Biochemist: The target is a DUF6527 family protein from Enterobacterales: MCHILAKILRWLNFTHFDFITKKSKSYPLASEVNDEEIIFVTDSGVQKWACLRCPGQCGAVISLSLNQNRSPKWTLTTDLLNRSTLKPSIHQTNKCGCHFWITKGQVIWCKNGKPQKYN

The starting minibinder is: DLERYLRTLFREVLLEDYAEAARHGEAGNVDHIIKRAGYRVFELAVKRGRITQEQFDDNPDLSSDVSAEARDYLRQQGLIDSV

A model of the two together, with the target as the first chain:
Amino acid sequence: MCHILAKILRWLNFTHFDFITKKSKSYPLASEVNDEEIIFVTDSGVQKWACLRCPGQCGAVISLSLNQNRSPKWTLTTDLLNRSTLKPSIHQTNKCGCHFWITKGQVIWCKNGKPQKYN
Amino acid sequence: DLERYLRTLFREVLLEDYAEAARHGEAGNVDHIIKRAGYRVFELAVKRGRITQEQFDDNPDLSSDVSAEARDYLRQQGLIDSV
């Protein structure tokens, strides 16, 4: 329901986003991570993972640890429209090479971070 | 011992999760498959009394050693590329 409302507001040009965040108690199957969604894996107030599809369209599901006792780690904050900000940037160095920030659900590409066409 | 139990269970869960991913065209998402399998192994270990809920919450991801072993195992099974 909140997901639908956010899309209506985007259509009416009231807000911009590439991703809307949904909570889950379960670590999602790759097939369950839809485009334009960030799956926030959390249970009983414990933040565990943020899962999203690579915005560079390589099809990879990126899983970011929210466990502050591990490295690498990310922080996730979510606004009233379920748009998340992730810090620090995401860099898929051993995959498609995507390098970007997620700020209020929007992809902000780092310099040369958008994957080039290949094959 | 606990480590051997977890590794044995992890291999079983890993193969199941790989097969599920393959059925949905997601077999290429190896890192995600491994991480999900590790999460489910710890969750099962809590349910079966082998680790505590606190241990699960404090360490919800696999160690780098176990993750590397998982990738090696999938290679040995011919499911992902060698190197």

Structural biologist: The structures are predictions, and each binding outcome is computed from their interfaces rather than measured.

Biochemist: Would His24Leu with Arg36Asp strengthen the binder's grip?

Structural biologist: No, the predicted grip is far weaker. In the parent, our best design so far, His24 touches target Ser31, while Arg36 lies against target Tyr27 and Leu29 and hydrogen-bonds to Tyr27's backbone. The variant has no reliable placement, and neither mutation can be blamed alone.

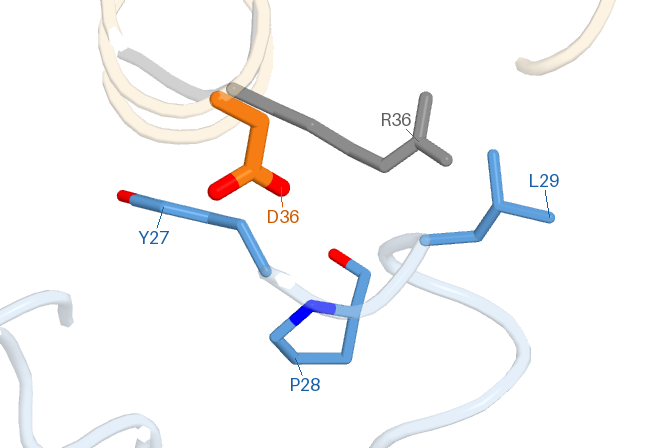
Arg36Asp, with the old side chain gray, the new one orange, and target Tyr27, Pro28 and Leu29 blue. The close-ups each come from a single predicted structure, whose polar contacts are dashed; some don't hold up in repeat predictions, and the text doesn't count them.

Biochemist: Would you expect Arg36Lys to loosen the hold?

Structural biologist: Yes, the modelled hold loosens greatly, leaving no trustworthy pose. Lysine keeps the positive charge at this second-helix position, so arginine's flat guanidinium group probably matters for packing and for reaching the target backbone.

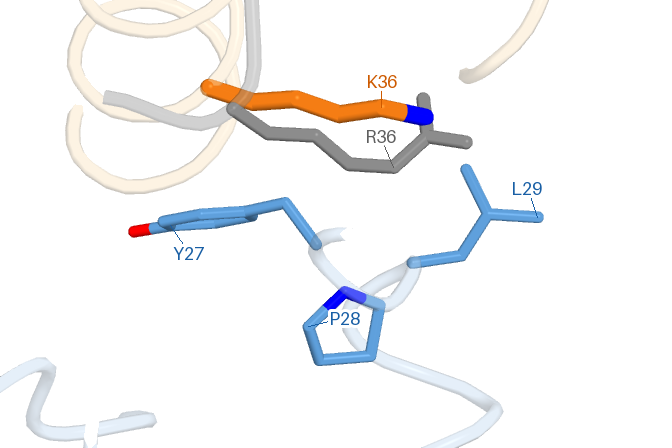
Arg36Lys beside target Tyr27, Pro28 and Leu29.

Biochemist: Would Asp31Trp be worth keeping?

Structural biologist: No, predicted binding declines sharply. Binder Asp31, in the second helix, only grazes target Lys95, and the variant cannot be placed reliably, so the contacts don't explain the loss.

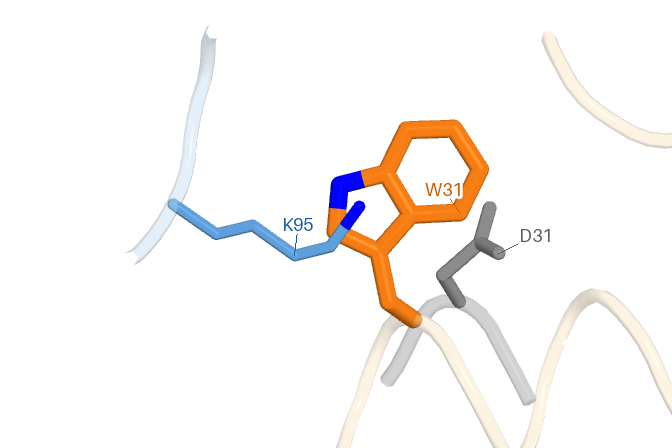
Asp31Trp near target Lys95.

Biochemist: Verdict on Tyr39Lys?

Structural biologist: Strongly detrimental in the prediction, with no convincing complex. Binder Tyr39, on the second helix, rests against target Tyr27 and Lys48. Lysine removes the ring and may be repelled by Lys48.

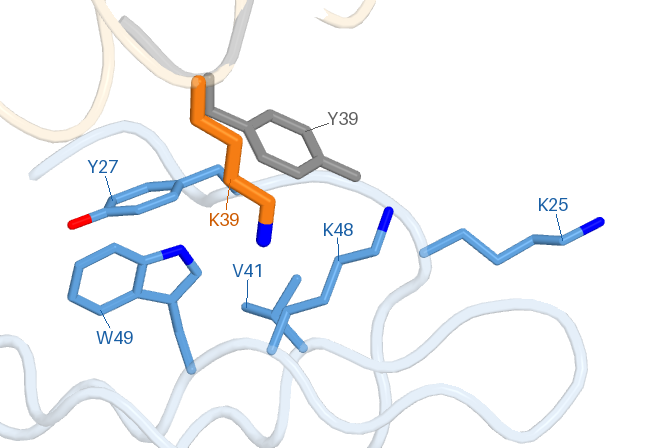
Tyr39Lys among target Lys25, Tyr27, Val41, Lys48 and Trp49.

Biochemist: Would Tyr39Phe strengthen the grip?

Structural biologist: No, the computed grip is much weaker and the pose uncertain. Phenylalanine keeps the ring that meets target Tyr27 and Lys48, which suggests that the hydroxyl matters too, although the parent's contacts don't show why.

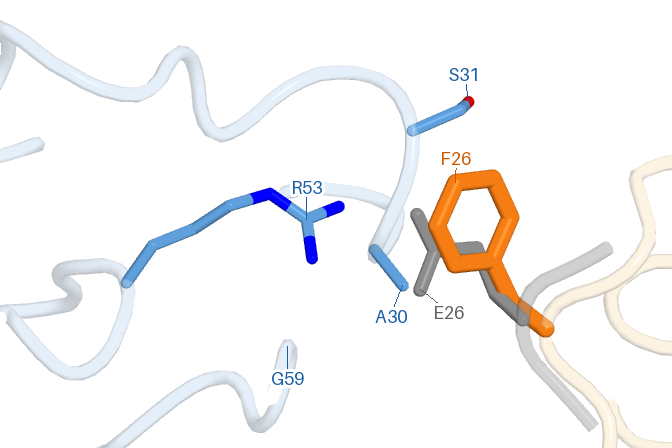
Glu26Phe near target Ala30, Ser31, Arg53 and Gly59.

Biochemist: That trial comes after Glu26Phe in the series, so take them in order. Would Glu26Phe loosen the hold?

Structural biologist: Yes, the predicted hold loosens greatly, with no dependable pose. Binder Glu26, in a loop, touches target Ala30 and Ser31 and forms a salt bridge with Arg53, which phenylalanine cannot make. Tyr39Phe follows with the result just described, and the starting design remains the parent.

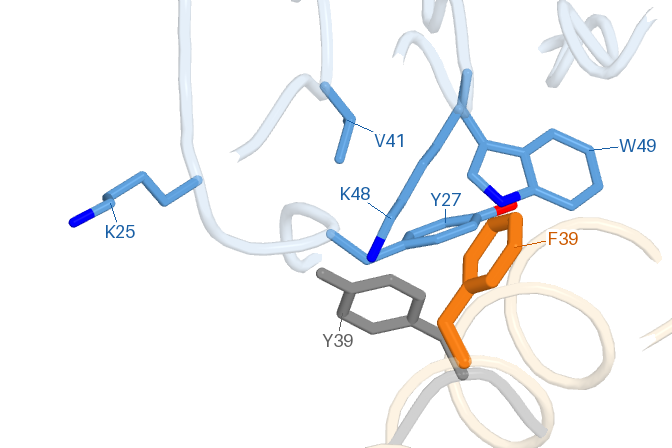
Tyr39Phe among target Lys25, Tyr27, Val41, Lys48 and Trp49.

Biochemist: Would Asp61Gly be worth keeping?

Structural biologist: Yes, predicted binding improves greatly, and this becomes the parent. The binder's loop trades Asp61's packing and salt bridge with target Arg70 for a backbone hydrogen bond to the same residue. Binder Tyr39 also gains contact with target Val41. Glycine's flexibility may let the loop settle more comfortably.

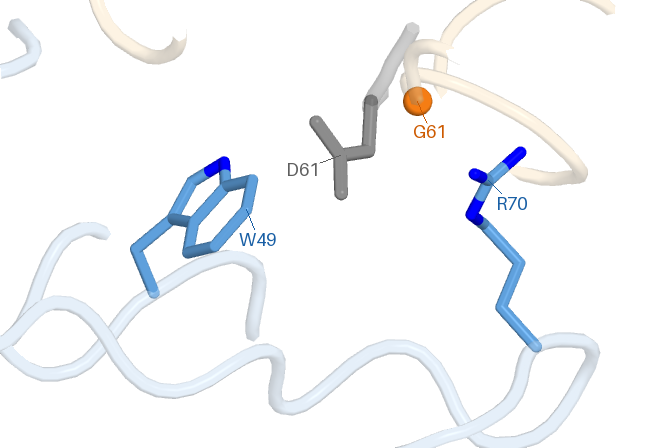
Asp61Gly near target Trp49 and Arg70.

Biochemist: Verdict on His24Glu?

Structural biologist: Neutral in the prediction, so the parent stays. Either side chain reaches from the first helix to target Ser31, suggesting that this contact doesn't need histidine's ring.

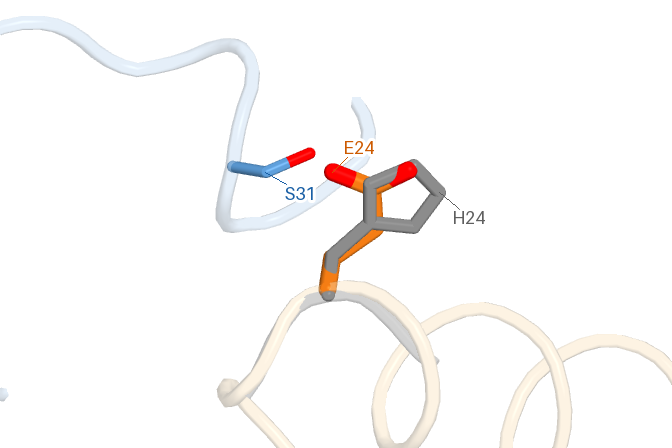
His24Glu beside target Ser31.

Biochemist: Would Asn29Arg strengthen the grip?

Structural biologist: No, it weakens the modelled grip severely, leaving no credible pose. Binder Asn29, in a loop, hydrogen-bonds to the backbone of target Gly59 and Val61 and nestles against Ala60 and Val61. Arginine is probably too long for that close fit.

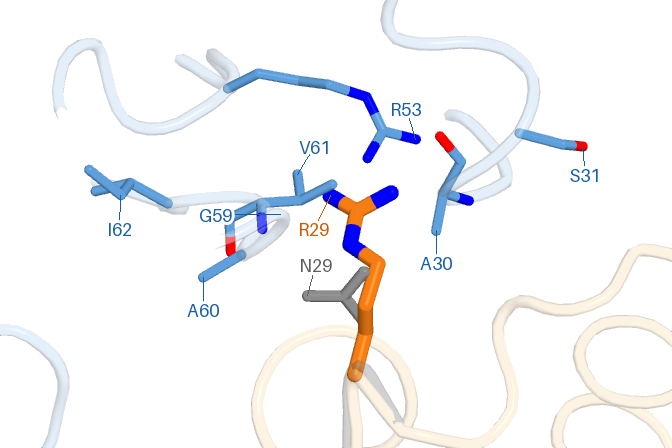
Asn29Arg with target residues including Gly59, Ala60 and Val61.

Biochemist: Would you expect Asp57Glu with Leu62Ser to loosen the hold?

Structural biologist: Yes, the predicted hold is far looser and the placement unresolved. In the parent, third-helix Asp57 touches target Val46 and pairs with Lys48, while the backbone of loop residue Leu62 hydrogen-bonds to target Arg70. A longer acid or an altered loop could be responsible; this trial cannot separate them.

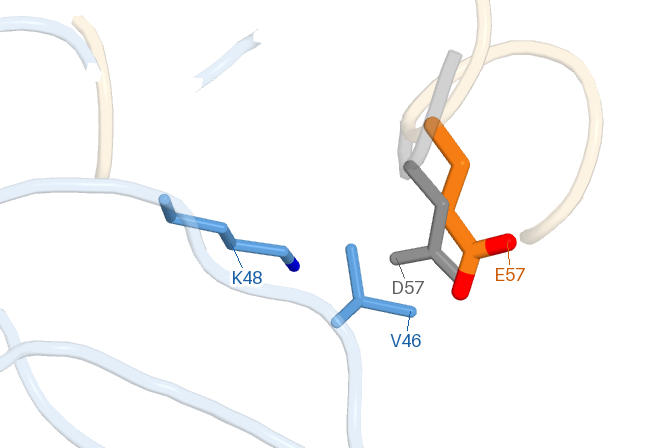
Asp57Glu beside target Val46 and Lys48.

Biochemist: Would Phe56Tyr with Pro60Glu be worth adopting?

Structural biologist: No, computed binding declines steeply. Binder position 56 exchanges packing against target Lys48 for a backbone hydrogen bond to Arg70, while position 60 leaves target Asn67 and merely brushes Arg70. Binder Lys35 loses its packing against target Tyr27 and Trp49, and binder Tyr39 switches its hydrogen bond from target Lys25's backbone to Lys48. The interface seems to shift, through either mutation or both.

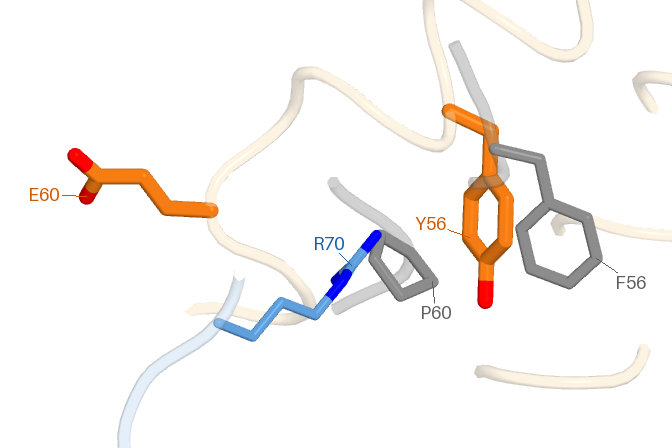
Phe56Tyr and Pro60Glu with target Arg70, the parent overlaid on the variant's pose.

Biochemist: Verdict on Lys35Ala?

Structural biologist: Neutral as modelled, and not carried forward. Binder Lys35, on the second helix, contacts target Tyr27 and Trp49 and hydrogen-bonds to Ser63's backbone. Alanine retains only the Tyr27 contact, so the others apparently add little net benefit.

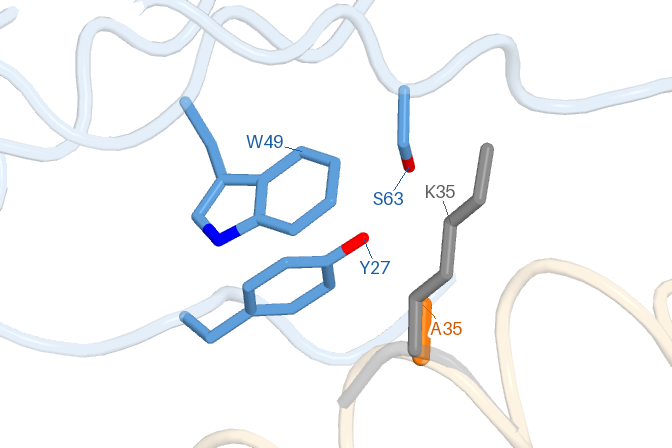
Lys35Ala near target Tyr27, Trp49 and Ser63.

Biochemist: Would Gly61Glu strengthen the grip?

Structural biologist: No, the predicted grip weakens. Glutamate meets target Trp49 and hydrogen-bonds to Ser65, replacing the backbone bond to Arg70. Binder Tyr39 gains a hydrogen bond to target Lys48 but loses Val41 and the Lys25 backbone bond, and binder Lys35 leaves target Tyr27. Both acids fare worse than glycine here, perhaps because the loop needs flexibility.

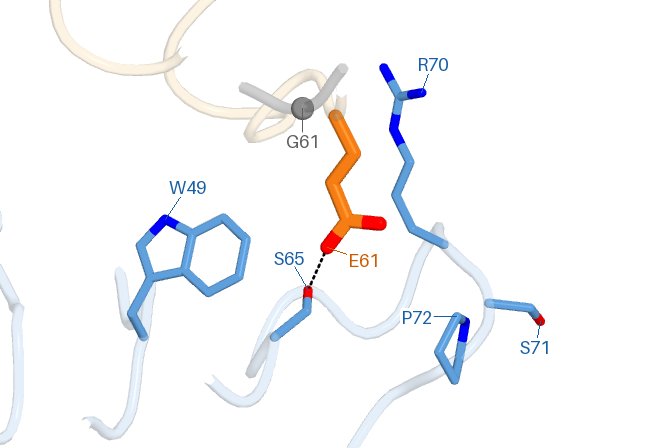
Gly61Glu with target residues including Trp49, Ser65 and Arg70.

Biochemist: Would you expect Gln53Lys with Leu62Tyr to loosen the hold?

Structural biologist: No, the predicted hold tightens, and both join Gly61 in the parent. Binder Gln53, on the third helix, scarcely reaches target Asp43 and Lys48, whereas lysine forms a salt bridge with Asp43, despite the like charge of Lys48 nearby. Binder Tyr62 settles against target Trp49, while positions 61 and 62 lose their backbone bonds to target Arg70. The charge pair, the aromatic contact or both could account for the gain.

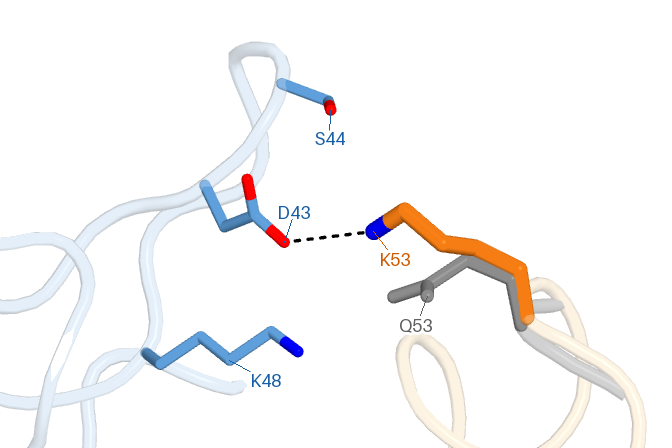
Gln53Lys near target Asp43, Ser44 and Lys48.

Biochemist: Would Lys53Leu with Phe56Glu be worth keeping?

Structural biologist: No, modelled binding falls sharply, without a reliable pose. Leucine cannot form the salt bridge to target Asp43, and glutamate removes the ring lying against target Lys48. Either loss might be enough.

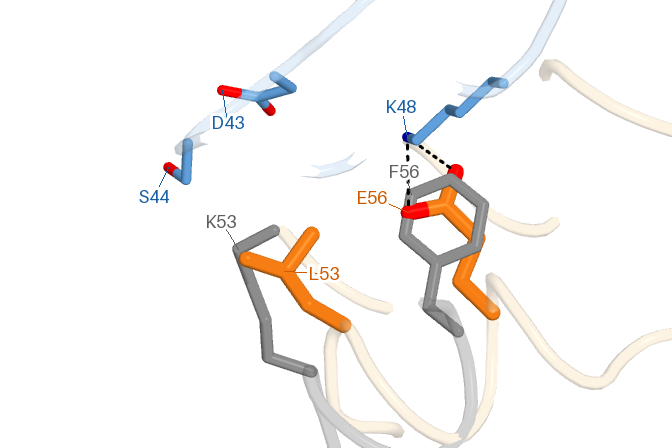
Lys53Leu and Phe56Glu near target Asp43, Ser44 and Lys48.

Biochemist: Verdict on Glu26Phe in this parent?

Structural biologist: Strongly detrimental by prediction. The ring touches target Ala30, Ser31 and Arg53, but the salt bridge is gone. Binder Asn29 also loses its bond to target Gly59's backbone and its packing against Val61. The charge pair may help position this whole loop.

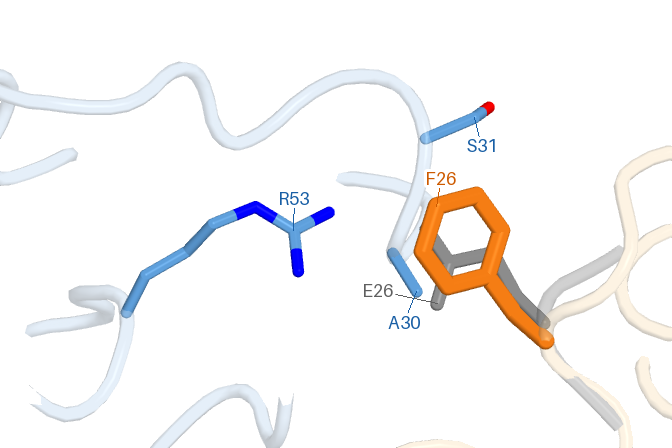
Glu26Phe beside target Ala30, Ser31 and Arg53.

Biochemist: Would Phe56Pro strengthen the grip?

Structural biologist: No, the computed grip is far weaker, and the binder cannot be placed with confidence. Proline removes the aromatic contact with target Lys48 and, lacking a backbone amide hydrogen, may distort the third helix.

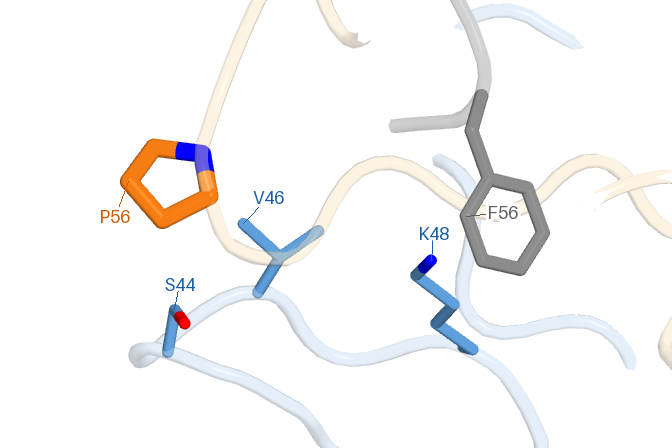
Phe56Pro near target Ser44, Val46 and Lys48.

Biochemist: Would you expect Glu26Phe with Pro60Leu to loosen the hold?

Structural biologist: Yes, the predicted hold loosens greatly, with no convincing pose. The binder gives up its salt bridge to target Arg53 and the proline resting on target Asn67. Glu26Phe is damaging alone, so this says little about Pro60Leu.

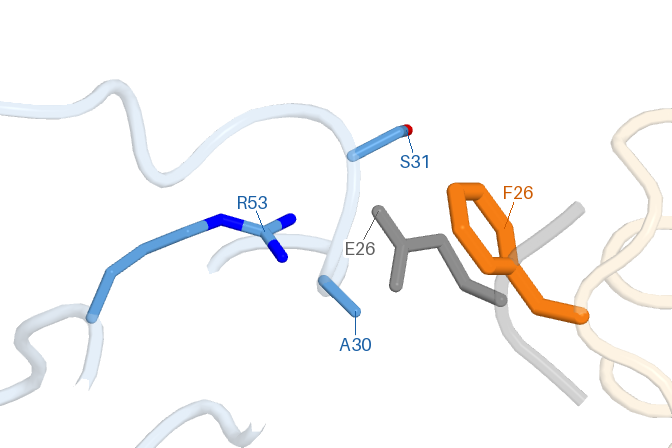
Glu26Phe overlaid on the parent's pose, with target Ala30, Ser31 and Arg53.

Biochemist: Which design comes out best?

Structural biologist: The one carrying Gln53Lys, Asp61Gly and Leu62Tyr, with a confidently modelled interface and far better predicted binding than the start: DLERYLRTLFREVLLEDYAEAARHGEAGNVDHIIKRAGYRVFELAVKRGRITKEQFDDNPGYSSDVSAEARDYLRQQGLIDSV

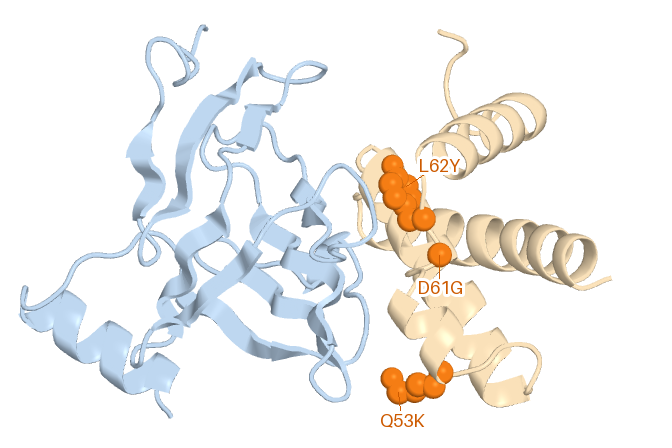
The final complex, target pale blue and binder pale orange, with side chains that differ from the start as orange spheres.

Biochemist: What does this target want from a binder?

Structural biologist: The predictions favor an acid at binder position 26 for target Arg53, and a compact asparagine at 29 for the target backbone at Gly59 and Val61. Around target Tyr27 they favor binder Arg36 and Tyr39, where even conservative replacements fare badly. Binder His32 also contacts target Tyr27, Ala30, Val61 and Ser63, though no trial tests it.

Further along, they favor glycine at binder position 61 and, as a pair, Lys53 facing target Asp43 with Tyr62 against target Trp49. They support keeping binder Phe56 against target Lys48, while the case for binder Asp57 and Pro60 rests on combined mutations. Binder positions 24 and 35 tolerate glutamate and alanine respectively. They disfavor bulky replacements at 26, 29 and 31, proline at 56, and an acid at 61, even one that offers a salt bridge.